Side-chain swaps in a minibinder for NusG

The target is the transcription termination/antitermination protein NusG from Clostridia.

Target sequence: MEMDTEAKWYVLHTMPGYENVAKENLERVVEKNNITHRVFDIVIPMEDAVEEKNGKKVIVTRKLMPTYLFVKMIYGDDIWHRIVGTRGITGFVGPKGRPLELPDEDIVKMRLEKTEVDITIEIGDQVEILDGALKGQIGSVVEINKEQLTAKVSIEMFGRENFVDVNLDEIRKIN

Starting binder: MTYAQIFLRIAKYGDESYIEYYEEDPEEGLKELIAFYEEDIAKMDELLADPEVSEEDKKEVSELRKEFKKKLEELKKKQ

Modelled complex:
């Protein structure tokens, strides 16, 4: 019986459009077969984006990589059959059917890009205001509110510091 | 690795389990294999249109897309 000693990330194929169903089914298989101690995370790669709906800005979640499902687990030949036999899963991704390992750093990168609108703007960044009465003004970010998708920007006008609240889609990082 | 490079690494082996399913259940497997190629080609089109993707990566995406497109066209003749 060949089994790894540590958890790693692997990629599964799902039938197209069945990513959520396959995840739910795999979760049930893991519980029913008492292998929850081997399977630690099951992720559908998603990204968050800001879209305008009914005149309001909302976070919308989209599939980053349709047909794929990522699983962190202690892999072994003893559980392979139960995983690929899960309804909605067509098999492991990898050369000649051998499971492809993904580095944790690549998974961290994808999770950061998909958990909410990934904001590269940080406190202290220089930004240009793109809309409104202050269009074209340059300022420094002093506060960020990720729940409201807003920022407070410090701008200098006539030698005095002024603060403005703006939406994140109304500013752009200068670099 | 860039997102495009991660996608390419995964997609390079992406059709193997679908081909195996097609061999076991040709009627249902043909539909799923075609749908897979259509989904991955659509993602490749998104990468090719993305200004954040380097030209070197776009070249690799374009080459894989060409291979998948050829396979897709051959499969559609069987429908």
């Amino acid at each position: 019986m060949e089994m790894d000693t540590e958890a790693k990330w692997y990629v599964l194929h799902t039938m197209p459009g069945y990513e959520n169903v396959a995840k739910e089914n795999l979760e049930r298989v893991v519980e029913k077969n008492n292998i929850t101690h081997r399977v630690f995370d099951i992720v559908i790669p998603m990204e968050d984006a800001v879209e305008e709906k009914n005149g309001k800005k909302v976070i919308v979640t989209r599939k980053l990589m349709p047909t794929y499902l990522f699983v962190k687990m202690i892999y072994g030949d003893d559980i392979w059959h139960r995983i690929v036999g899960t309804r909605g899963i067509t098999g492991f991704v990898g050369p000649k059917g051998r499971p492809l390992e993904l580095p944790d750093e690549d998974i961290v990168k994808m999770r950061l890009e998909k958990t909410e609108v990934d904001i590269t703007i940080e406190i202290g960044d220089q930004v240009e205001i793109l809309d409104g009465a202050l269009k074209g003004q340059i300022g420094s970010v002093v506060e960020i509110n990720k729940e409201q998708l807003t920022a407070k920007v410090s701008i200098e006008m006539f030698g005095r510091e002024n603060f403005v609240d703006v939406n994140l889609d109304e500013i752009r990082k200068i670099n | 690795m860039t997102y495009a490079q991660i996608f390419l690494r995964i997609a390079k082996y992406g059709d193997e389990s679908y081909i195996e399913y097609y061999e076991e259940d040709p009627e249902e497997g043909l539909k799923e294999l075609i749908a897979f190629y259509e989904e991955d080609i659509a993602k490749m089109d998104e990468l090719l249109a993305d200004p954040e993707v380097s030209e070197e990566d776009k070249k690799e995406v374009s080459e894989l897309r060409k291979e998948f497109k050829k396979k897709l066209e051959e499969l559609k003749k069987k429908q």

All structures and all effects of sequence changes here are computed predictions, not measurements.

Mutant 1. Are the binder swaps I10->Q and E16->H likely to make it stickier than the starting design, our first reference?

Result: No, likely less sticky. Binder I10 lies against target V11, M65, Y68, F70 and V93, while binder E16 hydrogen-bonds to the backbone of target K96 and G97. The mutant cannot be placed reliably, but polar glutamine probably suits that greasy patch poorly.

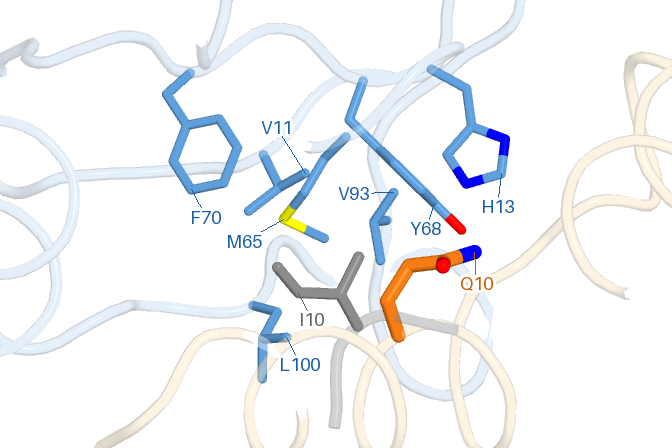
I10->Q overlaid on the reference pose, with the old side chain gray, the new one orange, and target residues including V11, Y68 and F70 blue. Dashes in these pictures mark polar contacts in a single prediction; the text counts only contacts that most of the models share.

Mutant 2. In which direction do S17->Y and Y18->S push binding?

Result: Nowhere; predicted binding stays about level, and the reference stands. Binder position 18 gives up target H13, P16 and a hydrogen bond to the T14 backbone. The new binder Y17 loses serine's hydrogen bond to target T90 but rests on H13 and T90, so one ring may compensate for the other.

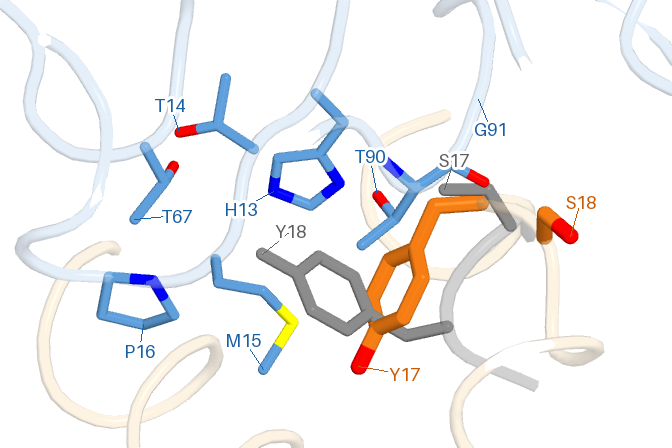
S17->Y and Y18->S near target H13, T14, P16 and T90.

Mutant 3. Would a binder with F7->Q and E32->H be preferred over the reference?

Result: No, the reference is predicted to bind far better. Binder F7 contacts target M65, and binder E32 contacts target M15. No dependable pose emerges for the mutant. Aromatic rings pair well with methionine, so losing F7 is a plausible cause, though neither swap is tested alone.

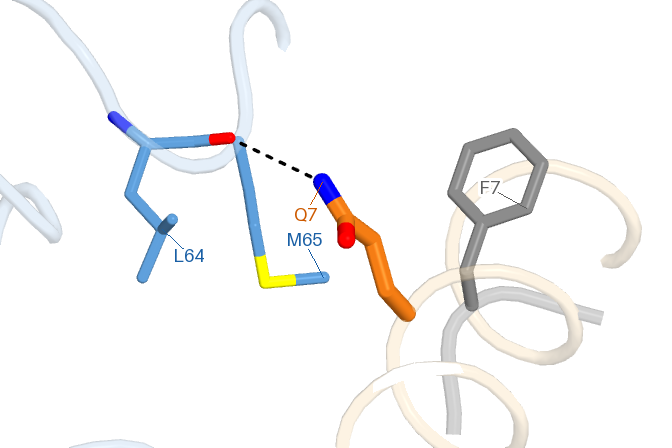
F7->Q beside target L64 and M65.

Mutant 4. Assume I10->K and E16->D are introduced. Is binding predicted to drop?

Result: Yes, it is predicted to drop steeply, and the new contacts are uncertain. Lysine would bring a charge into the target's hydrophobic patch, where burial is costly. The shorter aspartate may also fail to reach the backbone of target K96 and G97.

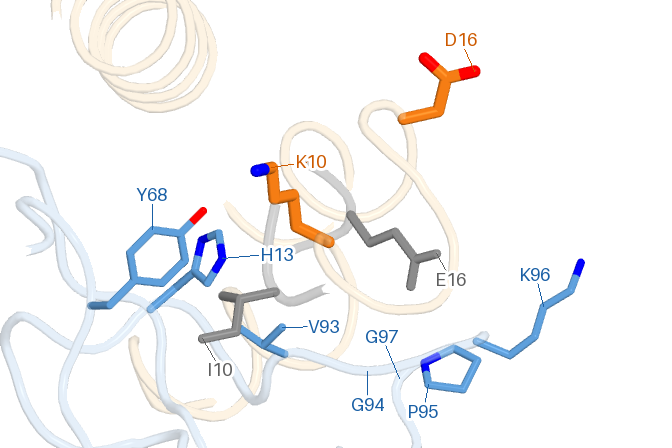
I10->K and E16->D overlaid on the reference pose near target Y68, V93, K96 and G97.

Mutant 5. Does a binder with F7->I and R9->W lose affinity?

Result: Yes, much predicted affinity is lost. Binder R9 leans on target L100 and hydrogen-bonds to the E101 backbone. Bulky tryptophan may not reproduce this, and isoleucine may cover target M65 less well than a ring. Without a trustworthy pose, both explanations remain guesses.

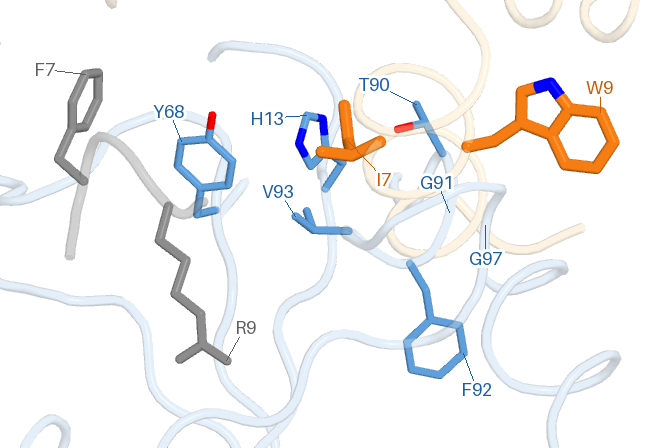
R9->W and F7->I overlaid on the reference pose, with target H13, Y68, F92 and V93.

Mutant 6. Are T2->S and F36->L likely to make the binder stickier?

Result: Yes, likely stickier, and this becomes the reference. Binder position 2 only grazes target K109 either way, and position 36 stays on target H13. Elsewhere, binder Y3 gains target M110 and binder Y18 settles against target T14, while binder D40 loses its hydrogen bond to target Y68. The smaller leucine may let the helices seat differently.

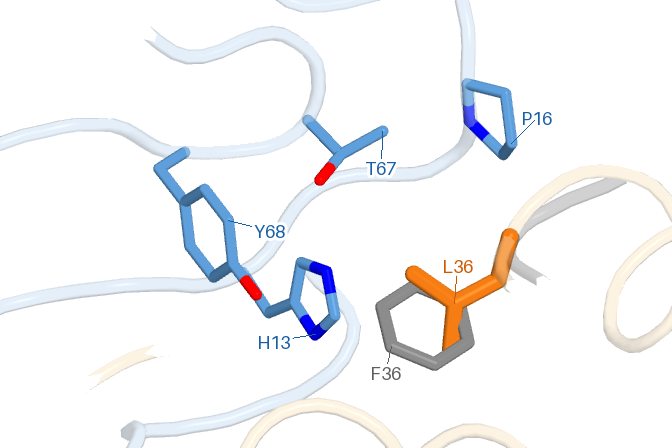
F36->L among target H13, P16, T67 and Y68.

Mutant 7. In which direction do Y13->V, S17->K and Y18->S push binding?

Result: Downward, by prediction. Binder position 13 trades target P95 for V93 and L100, and binder K17 reaches target H13 but leaves T90. Binder S18 makes no lasting contact, and the backbone hydrogen bond from binder G14 to target H13 disappears. Unlike mutant 2, this one has no ring at 17 or 18, which may matter.

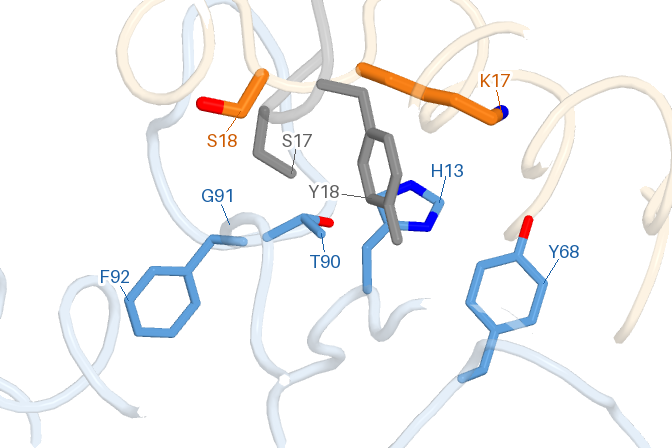
Y18->S and S17->K near target H13, Y68 and T90, with the old binder overlaid on the new pose.

Mutant 8. Would a binder with Y3->I and Y13->I be preferred over the reference?

Result: Yes, it is predicted to bind far better, and both swaps carry forward. Binder position 3 loses target M65 and a hydrogen bond to the L64 backbone, but still touches L64 and M110 and adds K109 and E113. Binder position 13 moves from target G94 and P95 to V93 and L100. Compact hydrophobic side chains may fit well enough to outweigh the lost hydrogen bonds, which include those to target H13 and T90. The credit belongs to the pair.

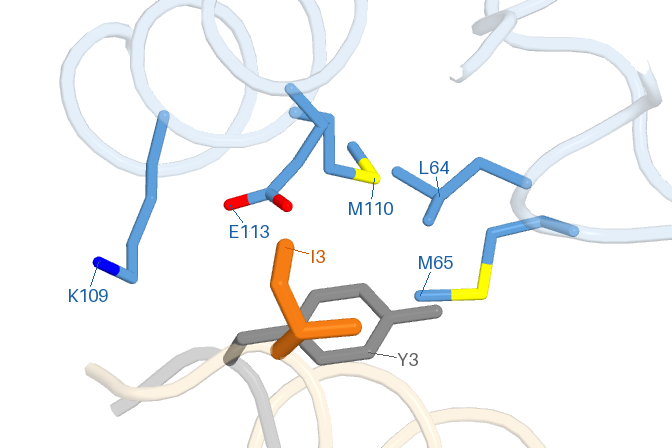
Y3->I among target L64, M65, K109, M110 and E113.

Mutant 9. Assume S17->Q and E52->N are introduced. Is binding predicted to drop?

Result: Yes, it is predicted to drop. Binder S17 now hydrogen-bonds to the backbone of target F92; glutamine keeps that bond, adds one to G94 and lies along V93. Binder position 52 stays off the interface. Binder R9 loses its bond to target E101, but the contacts do not clearly explain the decline.

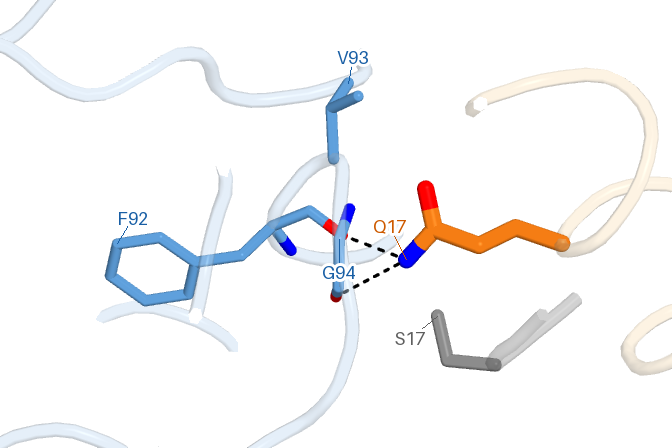
S17->Q beside target F92, V93 and G94, with the old binder overlaid on the new pose.

Mutant 10. Does a binder with G14->N, S17->Q and E46->Q lose affinity?

Result: Yes, predicted affinity falls sharply, and no reliable pose remains. Binder G14 just brushes target V93, where there may be little room for a side chain. Neutralizing binder E46 also removes its salt bridge to target R62, although it should ease repulsion from target E47.

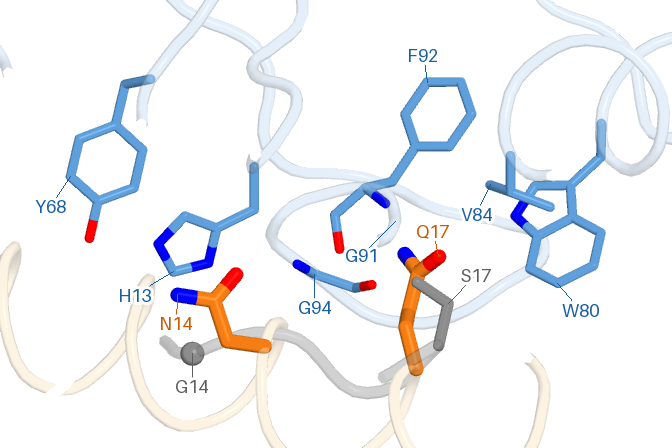
S17->Q and G14->N overlaid on the reference pose near target H13, Y68, F92 and G94.

Mutant 11. Are S2->D, I6->F and I10->S likely to make the binder stickier?

Result: No, likely far less sticky, with its placement uncertain. Binder S2 is peripheral, but binder I6 nestles against target M65, D106 and M110, where phenylalanine may be too large. Small, polar serine at binder position 10 would probably leave target V11, Y68 and F70 poorly covered.

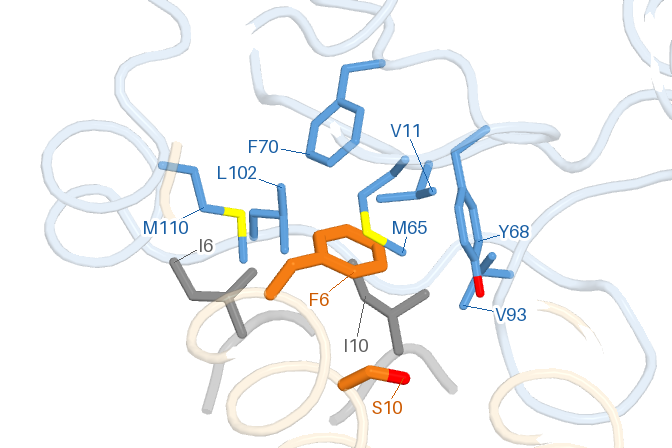
I10->S and I6->F near target V11, M65, Y68, F70 and M110.

Mutant 12. In which direction do D15->N, E20->I and E39->Q push binding?

Result: Predicted binding moves downward. Binder positions 15 and 20 have little or no contact before or after, while 39 shifts from target P16 to P66, keeping T67. Binder I10 loses target V93 and L100, and binder R9 loses its bond to target E101, suggesting an indirect disturbance of the fit.

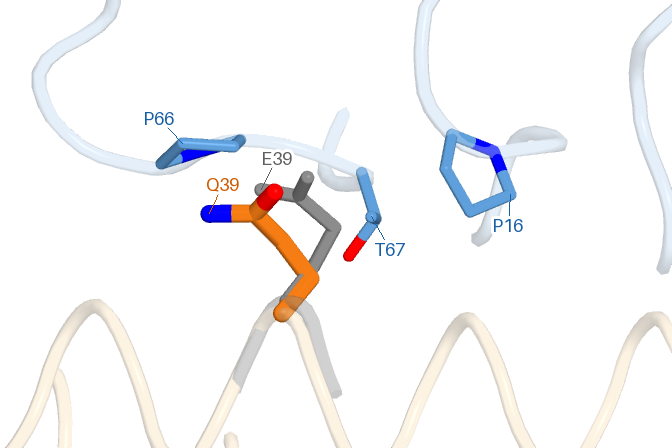
E39->Q beside target P16, P66 and T67.

Mutant 13. Would a binder with M1->S, S17->Q and D40->H be preferred over the reference?

Result: Yes, it is predicted to bind better and becomes the reference. Binder position 1 remains marginal, and Q17 again bonds to the backbone of target F92 and G94. Binder H40 keeps the hydrogen bond to target Y68 that D40 has regained, and also rests against T67 and Y68. Binder Y18 gains a hydrogen bond to target Y68, and binder K43 a salt bridge to target E47. Since mutant 9 also carries S17->Q, histidine's extra packing is a plausible, unproven difference.

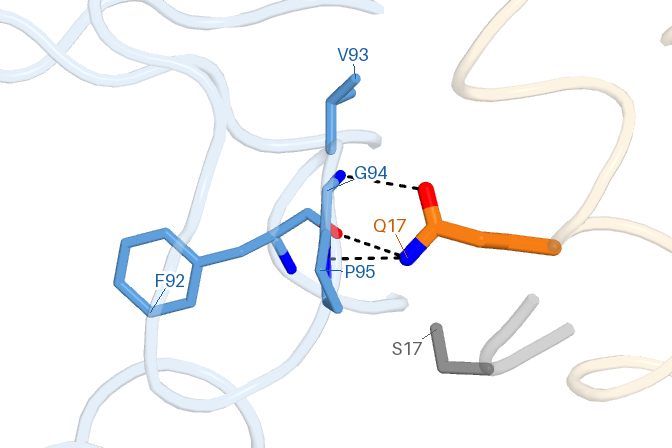
S17->Q along target F92 to P95, with the old binder overlaid on the new pose.

Mutant 14. Assume F7->W, I10->V and E39->R are introduced. Is binding predicted to drop?

Result: Yes, a large drop is predicted. Binder W7 stays on target M65, but binder I6 loses that contact. The shorter binder V10 picks up target M65 and no longer reaches F70. Binder R39 turns repulsion from target E19 into a salt bridge, yet approaches the positive target K63. Disturbed hydrophobic packing may outweigh the new charge pair.

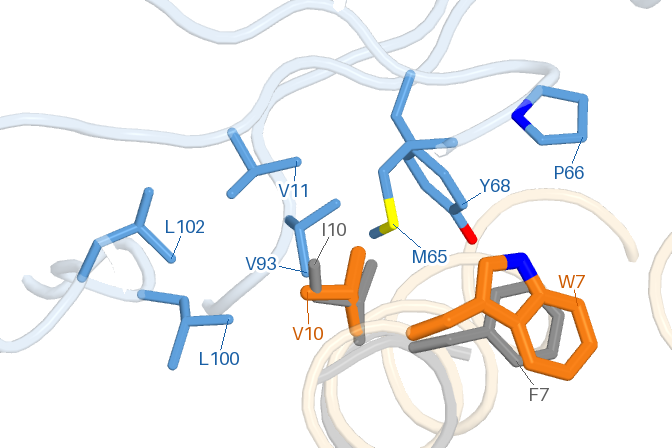
I10->V and F7->W near target V11, M65, Y68 and V93.

Mutant 15. Does a binder with I10->E and E39->Q lose affinity?

Result: Yes, the predicted loss is large, and the mutant finds no convincing pose. Glutamine should relieve repulsion from target E19, although it also appears in the unfavorable mutant 12. The likelier problem is glutamate's charge among target V11, Y68, F70 and V93.

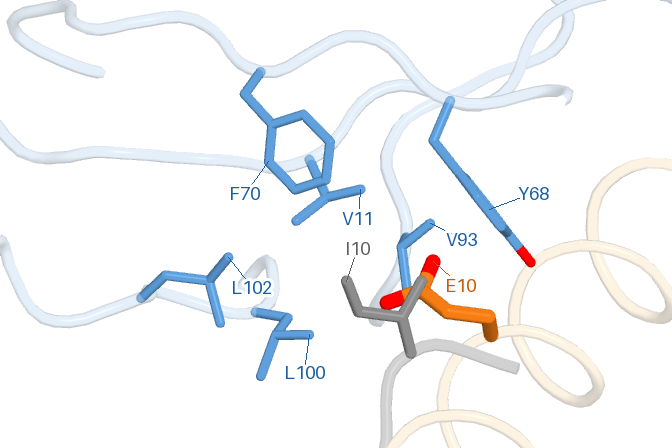
I10->E overlaid on the reference pose among target V11, Y68, F70 and V93.

Mutant 16. Are A35->E and E52->N likely to make the binder stickier?

Result: No, likely about unchanged, so the reference stays. Binder position 35 touches target P16 with either side chain, and binder position 52 remains clear of the target.

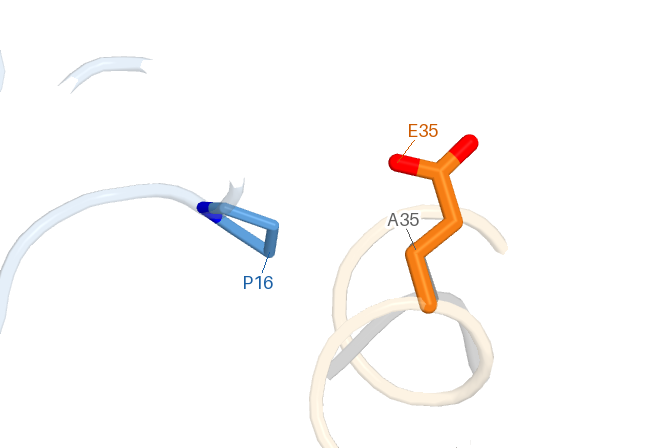
A35->E beside target P16.

The best design is mutant 13, which carries M1->S, T2->S, Y3->I, Y13->I, S17->Q, F36->L and D40->H. Its interface is modelled with confidence, and it is predicted to bind far better than the start.

Final binder: SSIAQIFLRIAKIGDEQYIEYYEEDPEEGLKELIALYEEHIAKMDELLADPEVSEEDKKEVSELRKEFKKKLEELKKKQ

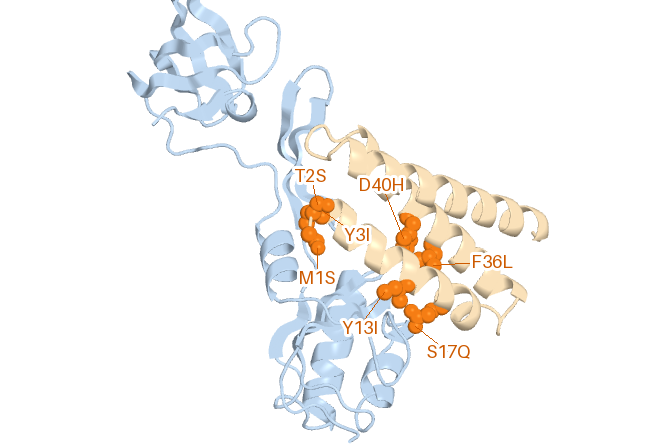
The final complex, with the target pale blue, the binder pale orange, and side chains that differ from the start as orange spheres.

The predictions favor a hydrophobic stripe on the binder's first helix: isoleucines at 3, 6, 10 and 13, with phenylalanine at 7. These cover target L64, M65 and M110 and the patch of V11, Y68, F70, V93 and L100. Around them, the best design places hydrogen-bonding side chains, with binder Q17 on the target backbone and binder Y18 and H40 on target Y68. Binder L36 rests on target H13, and binder K43 and E46 pair with target E47 and R62.

The predictions argue against polar, charged or smaller residues at binder position 10, replacing F7, enlarging G14, or leaving both 17 and 18 without a ring. Each caution rests on mutants with several swaps, and the one about I10 recurs most often.